The starting design was a 91-residue minibinder set against an exposed strand and neighbouring helix of a glutaredoxin domain-containing protein from Corynebacterium.

Target: MNINNGVTLYTKDNCPNCTKMKRALDTKNVPYTEVTITPNIATWAKSEGLLQAPILAINTGTSEYLSGGFDRYGVTFAAEHFGGDND

Starting design: SEEEEEREEEEQLERLLEKLRRELRKRGGDQDFDFRIRVDASAAVPLSRAIERIIEEAEKSKLSEEERIGRILIRILRILRSLSRRSSQQD

Predicted starting complex, target first:
């Protein structure tokens, strides 16, 4: 699956870590696209070895960072790369 | 020969990243997550060298292992940001 440039967060219903991740991204003013996990997305994530929602996908144009589960490091990275005026 | 060197360099980067993933899983506690990083082949050597330096510096620190590993990952991600900005500025 092609990862869109920027930040995409793949979420599902009844997912506390998804809620925590959205709050973390919102707090840092990270622009991101939220996508509901479909069976095809779940299959793709599993093929990447990512077995826990949410799935965070960050594409910088030259590098790709993927994570599954609650990932505070990915949020920091996204904020530093895409967050604009955050110091 | 150049193809063999690139393959070896990419394999070295992947081994370093797998080592880091294992360490983060062991130390995670409530931070149970996994990650993957992919870069262009031209970035594999600079990233590998930077990761080795970061790990060496972190091993000398007085930080807890959890704090050390977290700082290693943040520094790696900042290198990825720097490589991305350099690539986008090239003519």
């Amino acid at each position: 699956m092609n990862i869109n440039n920027g930040v995409t967060l793949y979420t599902k219903d009844n997912c506390p870590n998804c809620t925590k991740m959205k709050r973390a991204l919102d707090t840092k003013n990270v622009p991101y696209t939220e996508v509901t996990i479909t069976p095809n997305i779940a299959t793709w994530a599993k093929s990447e070895g990512l077995l826990q929602a949410p799935i965070l996908a960050i594409n910088t144009g030259t590098s790709e960072y993927l994570s599954g589960g609650f990932d505070r490091y990915g949020v920091t990275f996204a904020a530093e790369h895409f967050g604009g005026d955050n110091d | 020969s150049e193809e063999e060197e690139e393959r070896e360099e990419e394999e070295q980067l992947e081994r370093l990243l797998e080592k880091l993933r294992r360490e983060l899983r062991k130390r995670g506690g409530d931070q149970d997550f996994d990650f993957r990083i992919r870069v262009d082949a031209s970035a594999a050597v600079p990233l590998s060298r930077a990761i080795e330096r970061i790990i060496e510096e972190a091993e000398k620190s007085k930080l807890s292992e959890e704090e050390r590993i977290g700082r290693i990952l943040i520094r790696i991600l900042r290198i990825l940001r720097s490589l991305s900005r350099r690539s986008s500025q090239q003519d």

All structures and binding outcomes here were computed, not measured. Binder Asp34, Arg36 and Arg38 paired backbone to backbone with target Gly68, Leu66 and Glu64, while binder Phe35 and Ile37 rested on target Tyr65. Just before this strand, binder Phe33 lay against target Gly69, Asp71 and Tyr73. The binder's third helix covered target Tyr73, Phe77 and Glu80.

The first trial swapped binder Gln31 to Leu and Ala43 to Tyr, and predicted affinity went up. Gln31 had only grazed target Arg72, whereas Leu31 settled against target Tyr73, plausibly burying more of that ring. Position 43 made no steady contact before or after, and binder Leu80 picked up target Ser63. Neither swap was tested alone; both entered the current lead.

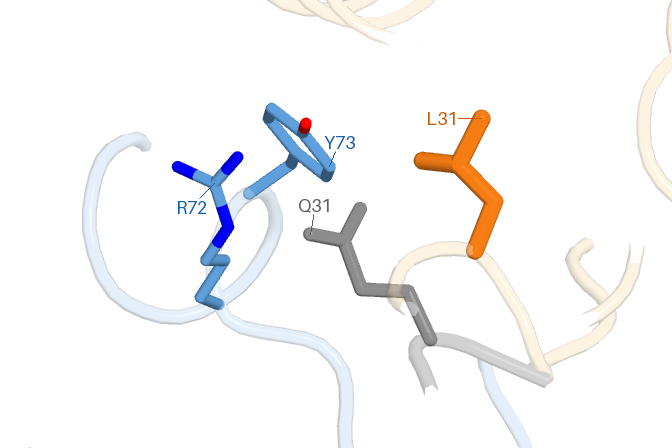
Gln31 to Leu near target Arg72 and Tyr73, with the old side chain gray, the new one orange and target residues blue. Only one of the repeated predictions is pictured each time, with dashes for its possible hydrogen bonds; the text counts only contacts that most of the models share.

Next to the current lead, the variant with Phe33 to Asn and Arg38 to Asn was predicted to bind far worse. No reliable pose emerged. Phe33 had covered target Gly69, Phe70, Asp71 and Tyr73, and Arg38 had formed a salt bridge with target Glu48. A short, neutral amide probably replaced neither interaction.

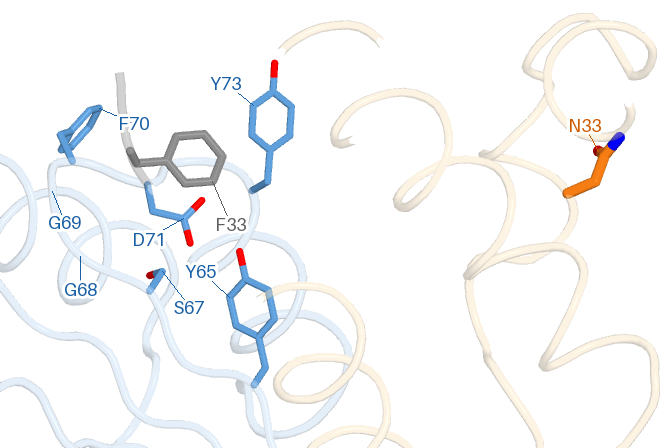
Phe33 to Asn, overlaid on the earlier pose, near target Gly69, Phe70, Asp71 and Tyr73.

Swapping Arg81 to Glu and Ser84 to Val gave a binder modelled as probably looser than the current lead. Glu81 exchanged arginine's contacts with target Glu80 for contacts with target Phe77 and His81, and may have been repelled by Glu80's like charge. Val84 lost serine's hydrogen bond to the backbone of target Thr60.

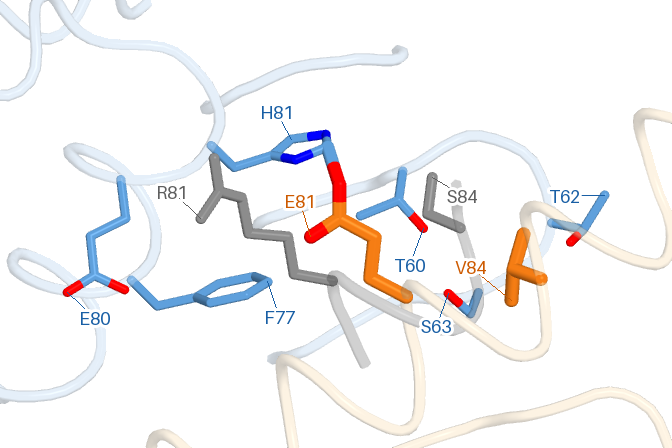
Arg81 to Glu and Ser84 to Val near target Thr60, Phe77, Glu80 and His81.

In silico, affinity with Phe35 to Leu and Arg78 to Glu declined relative to the current lead. Leu35 still reached target Tyr65 but no longer Ser67, and Glu78 gave up the salt bridge to target Glu80. New contacts between binder Asp34 and the target's Leu50 to Gln52 loop apparently did not compensate.

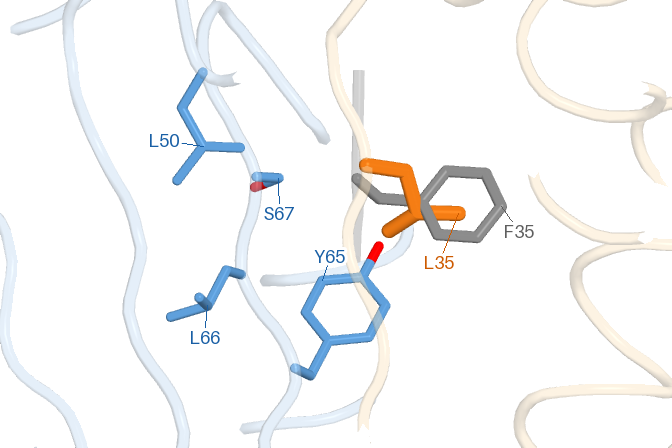
Phe35 to Leu near target Tyr65 and Ser67.

The next trial took Ile37 to Met and Ser84 to Thr; computed affinity decreased. Met37 stayed on target Tyr65, while Thr84 moved its hydrogen bond from target Thr60 to Thr62 and leaned on target His81. Further contacts formed elsewhere, so the contacts did not readily explain the decline.

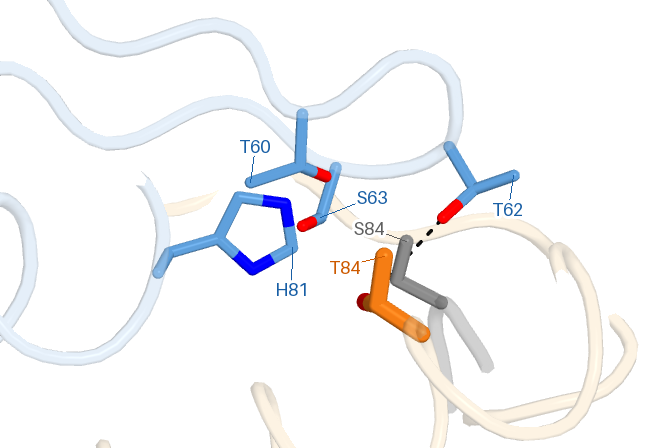
Ser84 to Thr near target Thr60, Thr62 and His81.

With Phe33 to Trp and Val39 to Gln, the binder was predicted to rank far below the current lead. It could not be placed with confidence. Tryptophan may have been too bulky for the site beside target Gly69, or glutamine unsuited to valine's place against target Ser63.

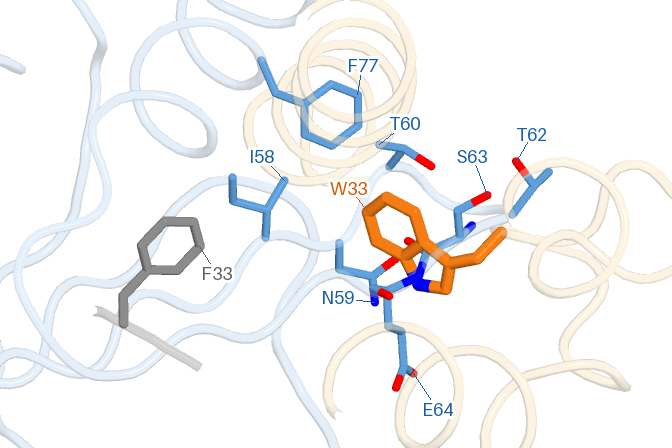
The Phe33 to Trp variant, overlaid on the earlier pose, with target Thr62, Ser63 and Glu64.

Predicted affinity with Leu31 to Ala and Gly70 to Ser stayed about the same. Ala31 lost leucine's packing against target Tyr73, but Ser70 now touched and hydrogen-bonded to that tyrosine, and binder Asp30 gained a salt bridge to target Arg72. Gains and losses may have cancelled. Neither swap was kept.

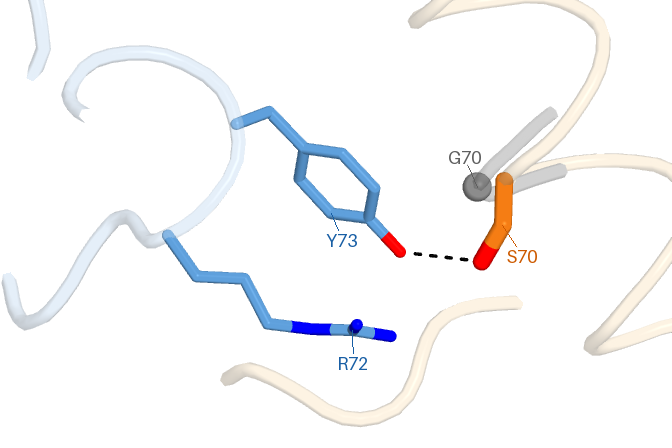
Gly70 to Ser near target Arg72 and Tyr73.

Compared with the current lead, the variant with Ile74 to Met and Ser84 to Ala was expected to bind better. Ile74 had contacted target Tyr73; the longer, flexible methionine also reached target Thr76. Ala84 gave up the hydrogen bond to target Thr60, while binder Arg81 gained packing against target His81. Fuller coverage of the target helix may have helped, and both swaps were carried forward.

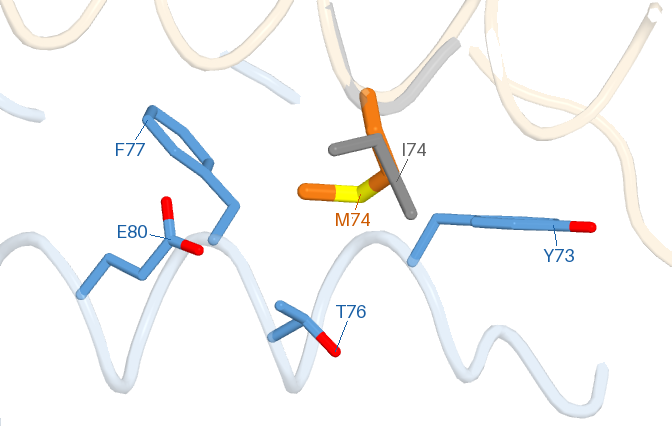
Ile74 to Met near target Tyr73, Thr76 and Phe77.

Phe33 to Leu with Leu73 to Pro came out probably far looser in the predictions than the current lead. The pose was uncertain. Both original side chains had touched target Tyr73. Leucine lacks phenylalanine's flat face, and proline could have distorted the binder's third helix.

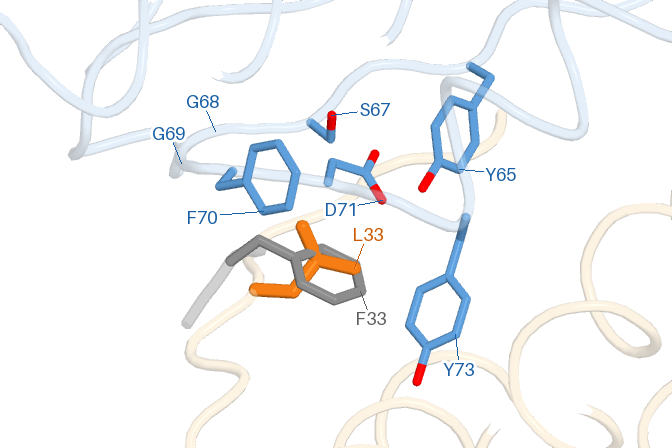
Phe33 to Leu near target Gly69, Asp71 and Tyr73.

In silico, affinity with Leu24 to Met and Asp40 to Lys improved greatly over the current lead. Position 24 had no lasting target contact, and position 40 only brushed target Thr62, before and after. Binder Asp34 gained packing on target Leu50 while binder Phe35 lost target Ser67, which did not explain so large a gain. Both swaps joined the current lead.

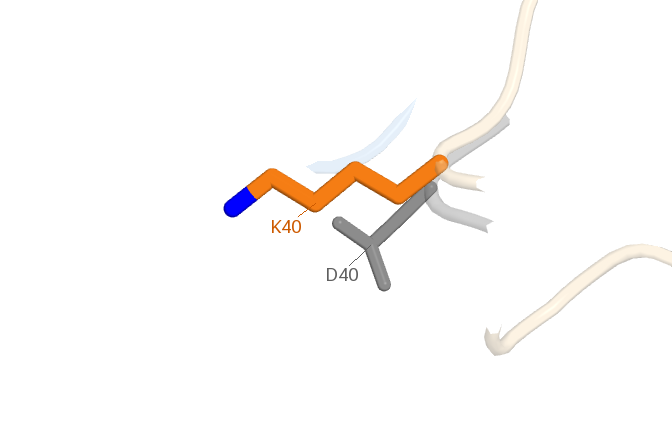
Asp40 to Lys, with no target residue close enough to draw.

Another trial swapped Arg36 to Val and Gly70 to Ser; modelled affinity decreased sharply. No dependable pose was found. Arg36 had held target Glu48 through a salt bridge and a hydrogen bond to its backbone, besides lying along target Leu66. Since Ser70 had been tolerated in an earlier pairing, losing the arginine seemed the likelier cause.

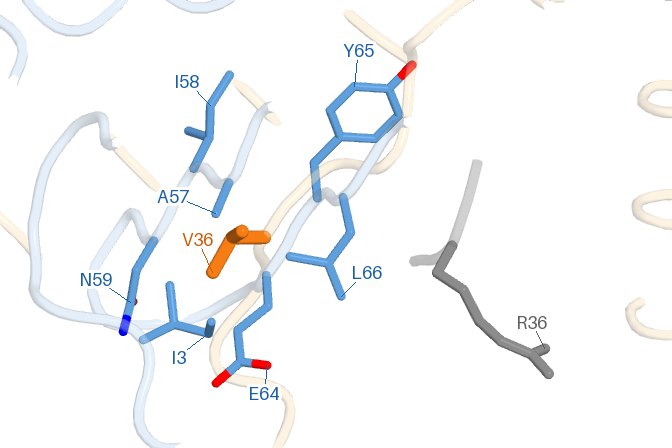
Arg36 to Val, overlaid on the earlier pose, near target Glu64, Tyr65 and Leu66.

With Phe33 to His and Val39 to Asn, the binder's predicted rank fell far below the current lead. Its placement was unresolved. Val39 had only skimmed target Thr62 and Ser63, so suspicion fell on the more polar ring at 33, although valine might have supported the binder's own fold.

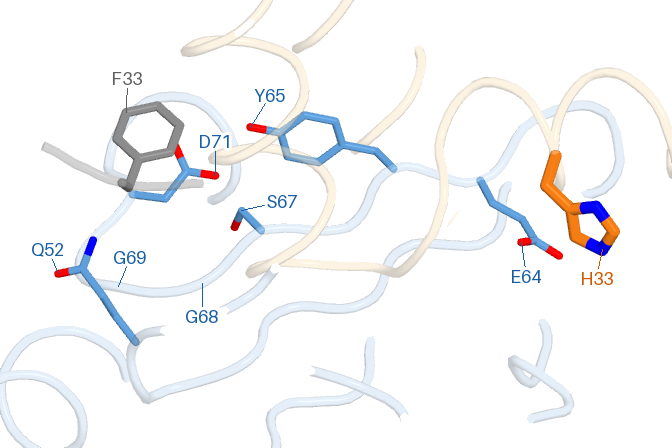
Phe33 to His, overlaid on the earlier pose, near target Gly68, Gly69 and Asp71.

Predicted affinity with Asp34 to Ser and Leu77 to Val went down steeply. Ser34 kept the backbone pairing with target Gly68 but traded target Leu50 and Leu51 for a hydrogen bond to target Gly49. Leu77 had spanned target Tyr65, Tyr73 and Phe77; valine kept Phe77 and touched target Glu80, but seemed too short to reach the tyrosines.

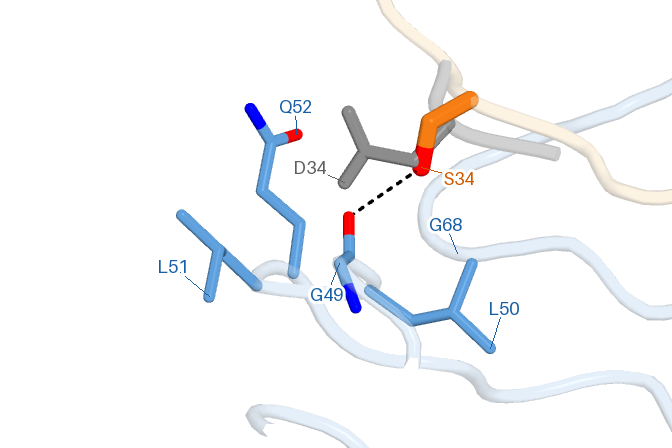
Asp34 to Ser near target Gly49, Leu50, Leu51 and Gly68.

Next to the current lead, the variant with Arg36 to Glu and Arg38 to His was computed to bind far worse. It yielded no trustworthy pose. Both arginines had formed salt bridges with target Glu48, which glutamate would probably repel and a mostly neutral histidine would hold poorly.

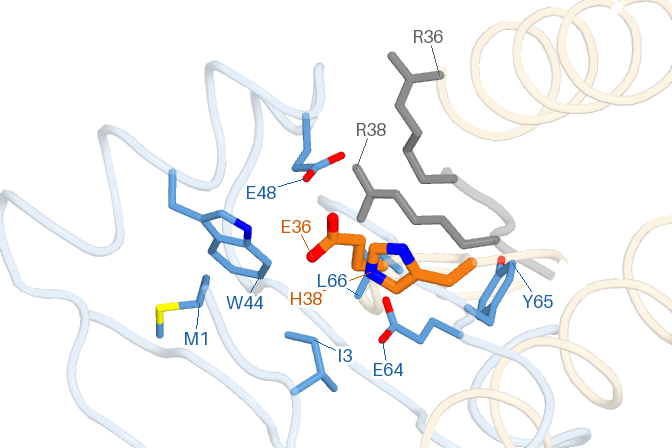
Arg36 to Glu and Arg38 to His, overlaid on the earlier pose, near target Glu48, Glu64 and Leu66.

Tyr43 to Met with Ala84 to Val was modelled as probably much looser than the current lead. No convincing pose resulted. In the current lead, Tyr43 rested on target Thr62 and the backbone of Ala84 hydrogen-bonded to it. Removing the ring or adding a branched side chain could have upset the fit at this loop.

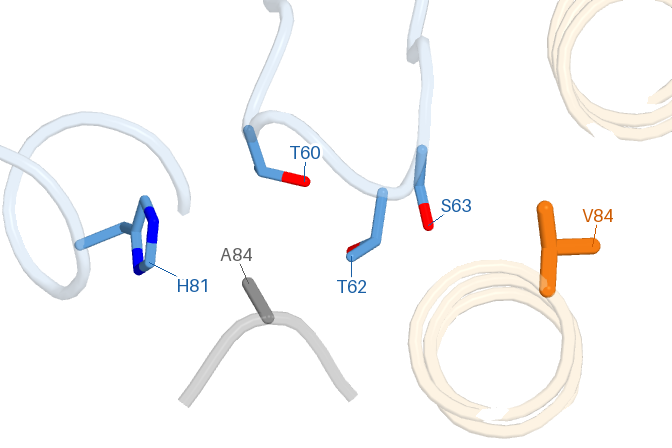
Ala84 to Val, overlaid on the earlier pose, near target Thr60, Thr62 and His81.

A further trial took Phe33 to Met and Ala84 to Gln; predicted affinity decreased greatly. Met33 retained target Asp71 and Tyr73 but lost Gly69, whose exposed backbone may suit a flat ring. Gln84 exchanged the bond to target Thr62 for contacts with target Thr60 and His81. Either swap could have been responsible.

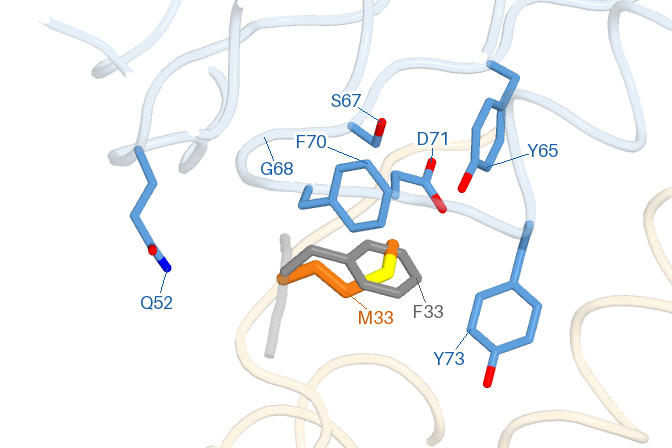
Phe33 to Met near target Asp71 and Tyr73.

With Phe33 to Gln and Asp34 to Glu, the binder was expected to rank far below the current lead. Its pose could not be established. Glutamine put a polar group where the ring had met target Gly69, Asp71 and Tyr73, and the longer glutamate may have fitted poorly beside target Leu50 and Leu51.

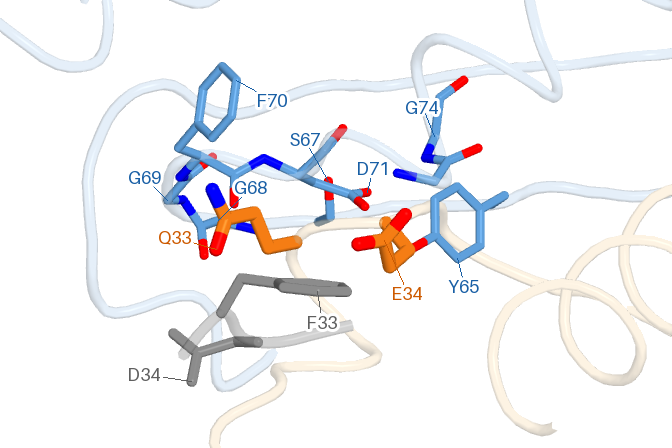
Phe33 to Gln and Asp34 to Glu, overlaid on the earlier pose, near target Gly68, Gly69, Asp71 and Tyr73.

The best design overall carried Leu24 to Met, Gln31 to Leu, Asp40 to Lys, Ala43 to Tyr, Ile74 to Met and Ser84 to Ala. It was predicted to bind far better than the start, with a confidently modelled interface.

Final design: SEEEEEREEEEQLERLLEKLRREMRKRGGDLDFDFRIRVKASYAVPLSRAIERIIEEAEKSKLSEEERIGRILMRILRILRSLARRSSQQD

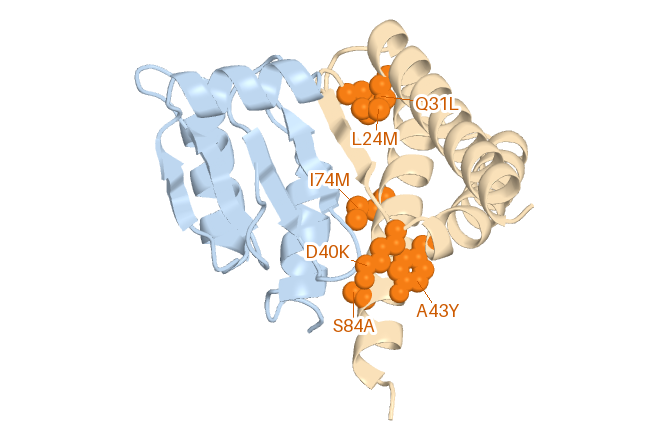
The final complex, with the target pale blue, the binder pale orange and side chains that differ from the start as orange spheres.

The predictions favored a binder strand paired with target Glu64, Leu66 and Gly68, beside a hydrophobic surface covering target Tyr65, Tyr73 and Phe77. On the binder, that meant phenylalanine at 33 and 35, leucine at 31, 73 and 77, isoleucine at 37 and methionine at 74. They also favored Asp34 by target Leu50, arginines at 36 and 38 facing target Glu48, and arginines at 78 and 81 facing target Glu80. Binder Met24 and Lys40 helped as a pair, for reasons unknown.

Because swaps came in pairs, each single-position preference remained an inference. With that caution, the predictions argued against replacing binder Phe33, removing or reversing those positive charges, shortening Leu77, putting proline in the third helix, or using anything larger than alanine or serine at 84.